User: Which surface of the UPF0235 protein COT77_02130 does this 74-residue minibinder cover?

Target: MKISISVKTNAKNSSIEQISKTHFKIHIKSPPAEGKANGEIIKILSKYLKIPKSRISIIHGTRSREKIVDAS

Starting binder: GLSDDERIDKYLEIVYEGYEKGLSKEEVVKILNKEDVFRRYKDEFIKALKEFIKYHHDPKIKKFFKEVVELVEQ

Predicted complex (target, then binder):
Amino acid sequence: MKISISVKTNAKNSSIEQISKTHFKIHIKSPPAEGKANGEIIKILSKYLKIPKSRISIIHGTRSREKIVDAS
Amino acid sequence: GLSDDERIDKYLEIVYEGYEKGLSKEEVVKILNKEDVFRRYKDEFIKALKEFIKYHHDPKIKKFFKEVVELVEQ
């Protein structure tokens, strides 16, 4: 399934909120320009959706706060 | 040099940041047209932006993205 996410970086605590059927808001502790941010997002989505990390990929917006993710 | 995917992400970032800064769709497209080789990646950029239009929840962002697509397609 494809979803969109809006990411807020530099949060005190990580969190995920489902906004609609196809959109999630994710807060992460990492700064915006860190390669680790995408790994943290995939980890958070994996736990929330109960899908292995290997099934989650960022399709668009790898460096953007607005991302399209494939979670199958 | 940037990879193809890195270039598409750069163009998407320009649109999103322009929206957040309150730029008009014309101002954003003007910035995009100044970017090196943007014309070569135009079709892939449009495909990517249409995915956000489809899956995003915020109607204001979706409307802005649609307007940018329309201008770039001209």
């Amino acid at each position: 399934m494809k979803i969109s996410i809006s990411v807020k970086t530099n949060a005190k605590n990580s969190s995920i909120e489902q906004i609609s059927k196809t959109h999630f808001k994710i807060h992460i502790k990492s700064p915006p320009a860190e390669g680790k941010a995408n790994g943290e997002i995939i980890k958070i989505l994996s736990k929330y959706l109960k899908i292995p990390k290997s099934r989650i990929s960022i399709i668009h917006g790898t460096r953007s706060r607005e991302k399209i993710v494939d979670a199958s | 040099g940037l990879s193809d995917d890195e270039r598409i992400d750069k163009y998407l970032e320009i649109v999103y940041e322009g929206y957040e800064k309150g730029l008009s769709k014309e101002e954003v497209v003007k910035i995009l047209n100044k970017e090196d080789v943007f014309r070569r990646y135009k079709d892939e950029f449009i495909k990517a932006l249409k995915e956000f239009i489809k899956y995003h929840h915020d109607p204001k962002i979706k409307k802005f993205f649609k307007e940018v697509v329309e201008l770039v397609e001209q």

Reply: It covers several β-strands and the target loop from G61 to R65. Binder helix 1 meets that loop through D9 and Y16. Helix 3 lays A48, E51, F52 and Y55 across the strands, around target K2, H60, E66 and I68, and the following binder loop brings H56 and H57 against target H23. All structures and outcomes here are computed rather than measured, with each mutation's effect inferred from the modelled interface.

User: What does D36E do to the starting binder?

Reply: It is predicted to be harmless, with no gain either. Binder position 36 lies in a loop, and neither acid makes lasting contact with the target. The starting design remains the template, meaning the best design so far, on which each variant is built.

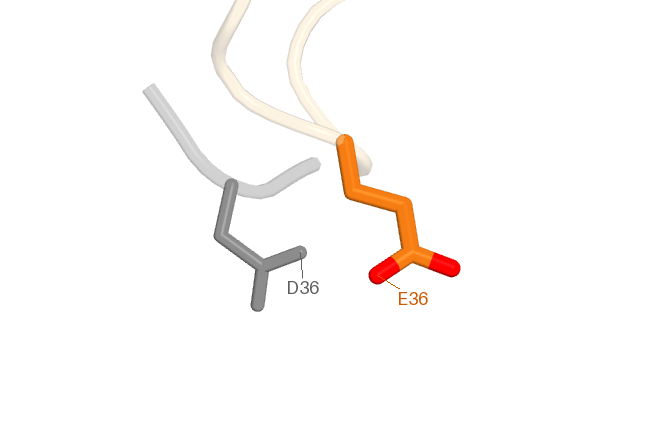
Binder mutation D36E, with the old side chain gray and the new one orange; target residues, blue in close-ups, are too distant to appear here. Here and below, any dashes link polar atoms that lie close in one sampled model; the discussion ignores those that don't recur across predictions.

User: What about Y16L, in helix 1?

Reply: This variant outperforms the start in silico and becomes the template. The tyrosine rests against target R65 and E66, whereas leucine touches only E66. Meanwhile, binder E13 gains a hydrogen bond to target S64 and a salt bridge with R65. The smaller side chain may leave room for these polar groups to meet.

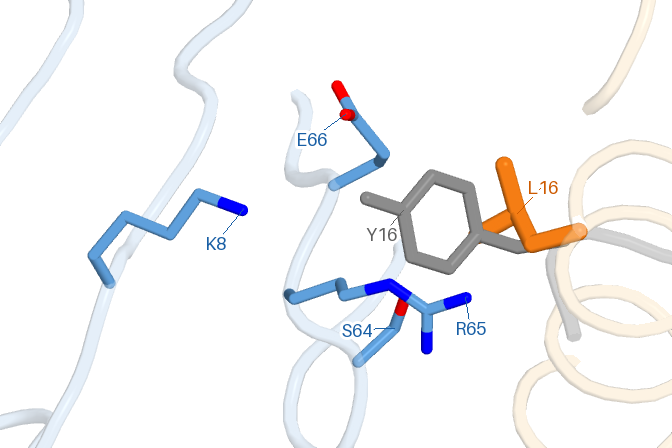
Binder mutation Y16L beside target K8, S64, R65 and E66.

User: How does E13V fare?

Reply: It is expected to reduce affinity sharply, so E13 stays. Valine cannot reproduce the glutamate's bonds to target S64 and R65, and its β-branched shape is poorly suited to a helix. Either could contribute, but the variant has no reliable placement on the target from which to judge.

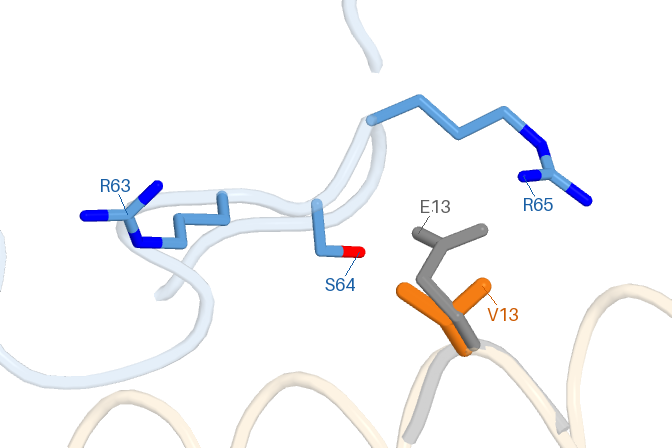
Binder mutation E13V, overlaid on the template's pose, with target R63, S64 and R65.

User: And H56N, in the loop after helix 3?

Reply: The mutation is predicted to be harmful and is not kept. Like histidine, asparagine hydrogen-bonds to target S4 and E66 and lies against H23. Elsewhere, binder L12 and H57 gain contacts, but the salt bridge from binder E13 to target R65 disappears, as do the backbone hydrogen bond between binder Y55 and target S4 and the packing of binder D9 against target G61. The cost may lie in this wider rearrangement.

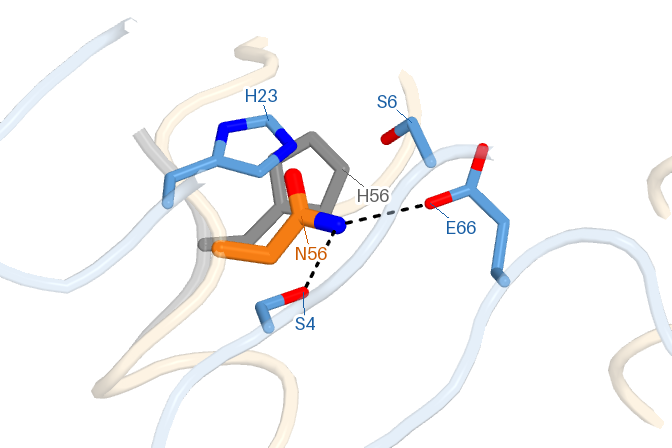
Binder mutation H56N among target S4, S6, H23 and E66.

User: What happens with E20D?

Reply: E20D is expected to enhance affinity, and it joins Y16L in the template. Both acids form a salt bridge from helix 1 to target R65, while binder E13 now loses its bonds to target S64 and R65. The shorter aspartate may hold the arginine in a more favorable position, though the contacts alone do not explain the gain.

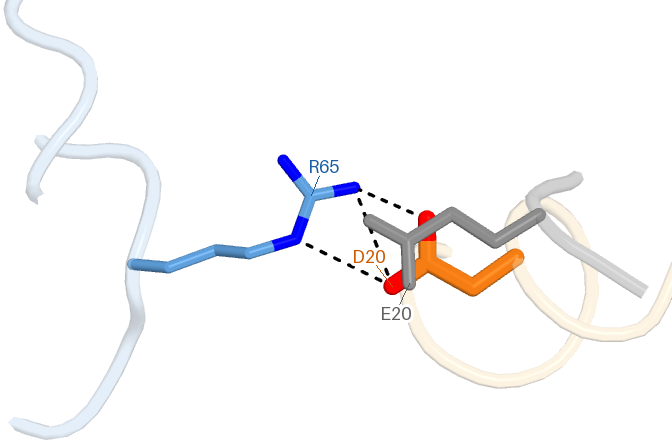
Binder mutation E20D next to target R65.

User: What does E13S do on this template?

Reply: Predicted affinity is about the same, and the template keeps E13. Here the glutamate only grazes target R63 and S64, and serine makes no persistent contact. The contrast with valine could reflect the new side chain's shape, or E13 having less to lose once D20 is present. Because the templates differ, these explanations cannot be separated.

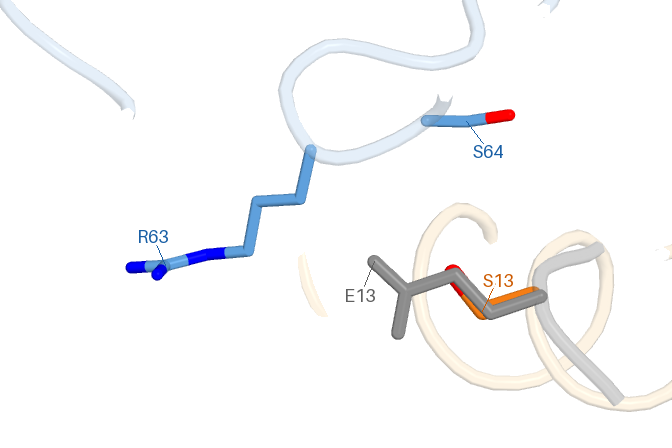
Binder mutation E13S with target R63 and S64.

User: How about D9M, also in helix 1?

Reply: It is predicted to destabilize the complex severely and is dropped. The aspartate fits against target G61 and T62 and hydrogen-bonds to their backbone. With methionine, no dependable binding arrangement emerges. A short carboxylate is well suited to a loop's exposed backbone amides, and a long, nonpolar side chain probably removes that anchor.

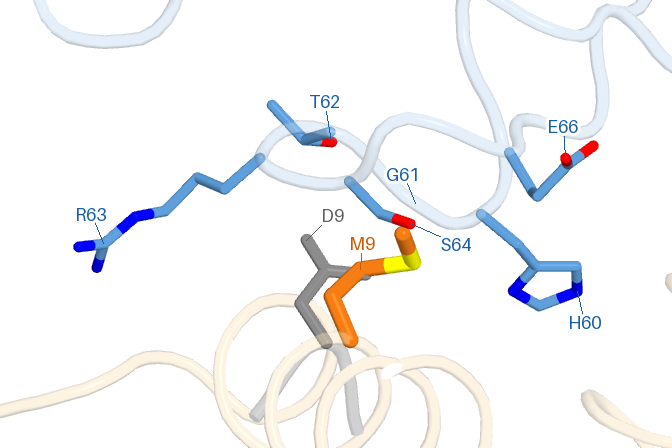
Binder mutation D9M, overlaid on the template's pose, with target H60, G61, T62, R63, S64 and E66.

User: What is the effect of F52Y, in helix 3?

Reply: The variant underperforms in silico, so F52 stays. Both rings sit against target H60, E66, K67 and I68, and the tyrosine adds a hydrogen bond to the backbone of E66. However, binder Y55 and H56 lose their backbone hydrogen bonds with target S4, even as binder H57 gains contacts with target S20 and H23. Accommodating the hydroxyl may shift the binder enough to outweigh the new bonds.

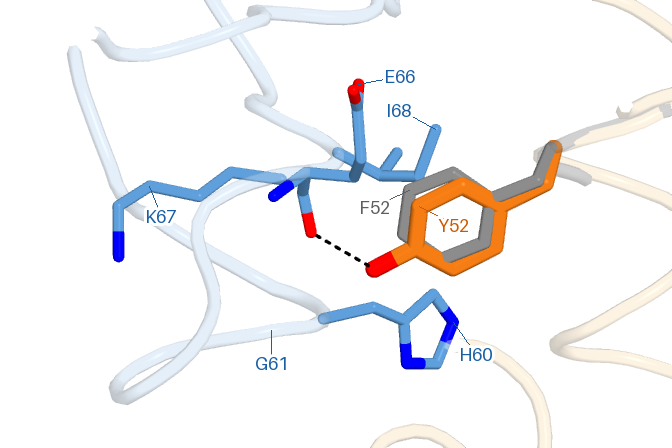
Binder mutation F52Y with target H60, G61, E66, K67 and I68.

User: And I61L, in helix 4?

Reply: This one is predicted to be helpful and is carried forward with Y16L and E20D. Isoleucine and leucine both lean on target E66, so the contacts offer no clear explanation. Leucine generally favors helices more, and its branching may fit better against the aliphatic part of the glutamate.

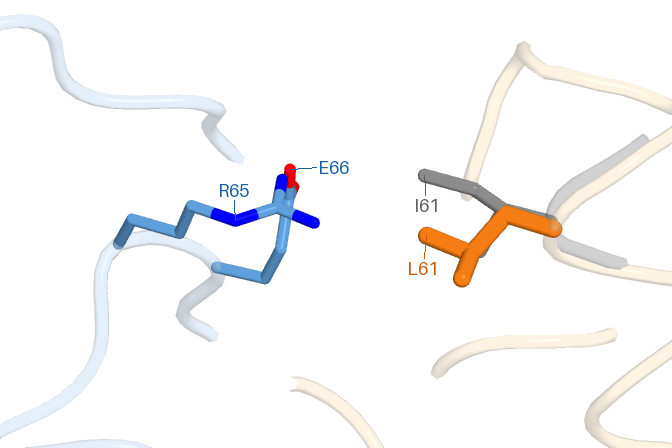
Binder mutation I61L near target R65 and E66.

User: What comes of F52W?

Reply: A large loss of affinity is expected, and the template is unchanged. Tryptophan retains contact with target E66 and I68 but gives up H60 and K67. The larger double ring apparently cannot settle where phenylalanine does, so it reaches less of the patch despite its size.

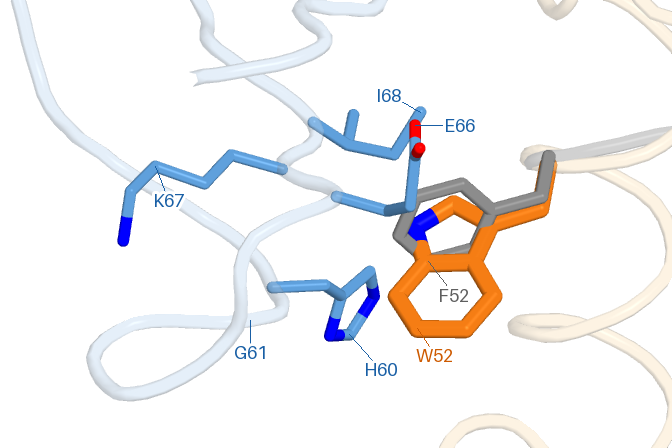
Binder mutation F52W with target H60, G61, E66, K67 and I68.

User: How does F65Y compare with the template?

Reply: The two perform about equally in silico, so F65 remains. Neither ring at this helix 4 position engages the target consistently. Other contacts shift: binder L12 and L16 pick up target H60 and R65, respectively, while binder Y55 and H56 lose their backbone hydrogen bonds with target S4. Those same bonds vanish with F52Y, which suggests that their loss is not enough to explain that variant's result.

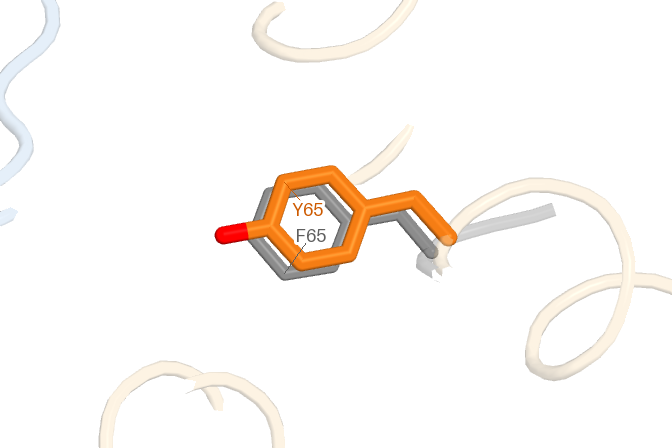
Binder mutation F65Y, with no target residue near enough to draw.

User: What about E51D, in helix 3?

Reply: It is predicted to be harmless but brings no advantage, and E51 stays. The glutamate lies against target K2 and I68, forms a salt bridge with K2 and hydrogen-bonds to H60. Aspartate preserves the salt bridge and the I68 contact. The bond to H60 goes, along with some packing by binder F52 and Y55, so charge seems to matter more here than reach.

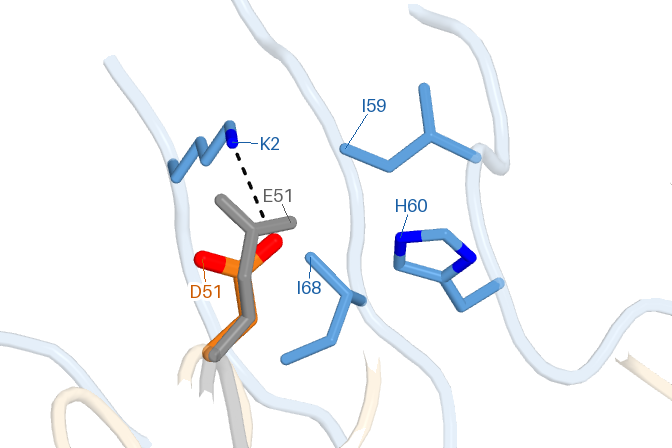
Binder mutation E51D beside target K2, I59, H60 and I68.

User: What does D5E do?

Reply: No real change in affinity is expected, and it is not adopted. Binder D5, early in helix 1, has no stable partner on the target. The longer glutamate just brushes target I59 and H60, probably too lightly to matter.

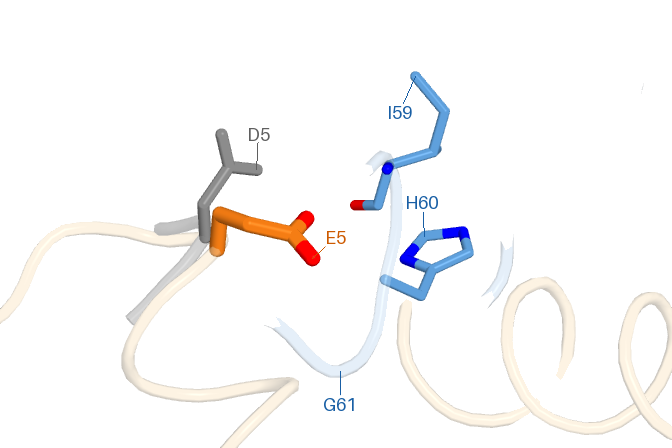
Binder mutation D5E near target I59, H60 and G61.

User: How does F52N turn out?

Reply: It is predicted to be very harmful, so the template retains F52. Phenylalanine spans target H60, E66, K67 and I68, whereas the asparagine variant cannot be placed on the target with any certainty. A small polar amide presumably lacks the broad nonpolar face needed to cover this patch.

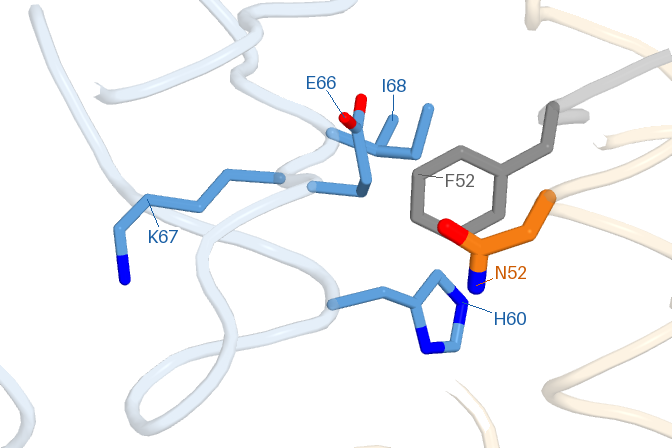
Binder mutation F52N, overlaid on the template's pose, with target H60, E66, K67 and I68.

User: And R7Y?

Reply: In silico it comes out level with the template, which keeps R7. Neither arginine nor tyrosine at this helix 1 position holds a contact with the target, which may be why exchanging a charge for an aromatic ring has so little effect.

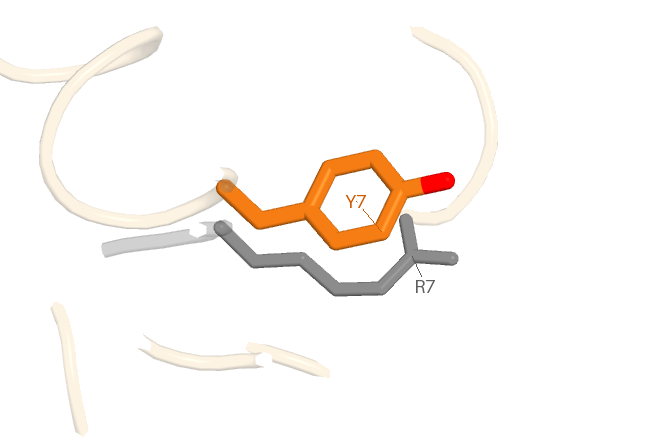
Binder mutation R7Y, with no target residue close enough to show.

User: What is the outcome for E51I?

Reply: The mutation is predicted to destabilize the complex and is left out. Isoleucine still touches target I68 but loses the salt bridge with K2 and the hydrogen bond to H60. Binder Y55 also parts from target I68, and binder H56 loses its backbone bond with target S4. Since aspartate is tolerated without the H60 bond, the missing negative charge is the likeliest cause.

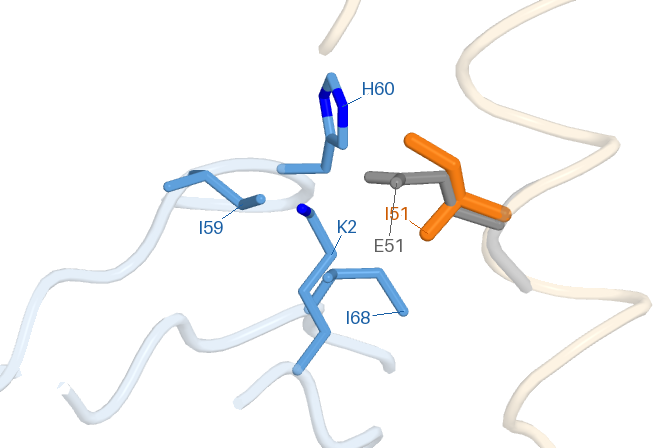
Binder mutation E51I beside target K2, I59, H60 and I68.

User: Which design is best overall?

Reply: The template carrying Y16L, E20D and I61L. It far outperforms the starting binder in silico, and its interface is predicted with confidence.

Final binder: GLSDDERIDKYLEIVLEGYDKGLSKEEVVKILNKEDVFRRYKDEFIKALKEFIKYHHDPKLKKFFKEVVELVEQ

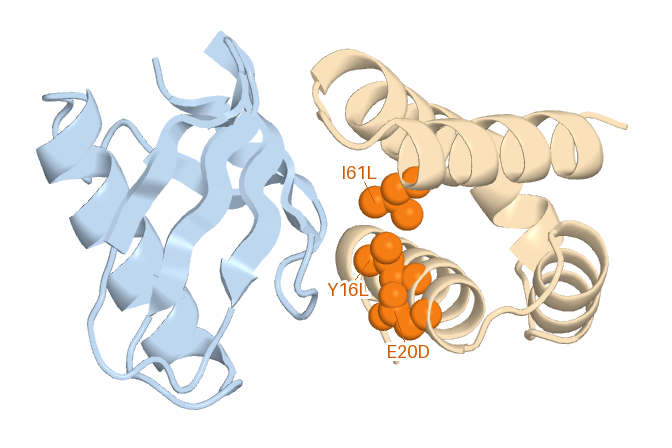
The whole final complex, with the target pale blue, the binder pale orange and the side chains that differ from the start as orange spheres.

User: So what does this target want from a binder?

Reply: On the strands, the predictions favor phenylalanine at binder position 52, covering target H60, E66, K67 and I68, with an acid of either length at 51 to pair with target K2. Binder Y55, H56 and H57 extend the interface over target S4, T22 and H23. Histidine is preferred to asparagine at 56, while 55 and 57 are untested.

Along the target loop, they favor aspartate at binder position 9 for the backbone of target G61 and T62, and aspartate at 20 for target R65. Leucines at binder positions 16 and 61 suit the surface of target E66. Binder E13 pairs with target R63 in the final model, although serine is tolerated there on an earlier template. The mutations at binder positions 5, 7, 36 and 65, which have little or no target contact, make no clear difference.

The predictions argue against replacing the acids at binder positions 9, 13 and 51 with nonpolar side chains, and against making the residue at 52 larger or more polar, even when that adds a hydrogen bond.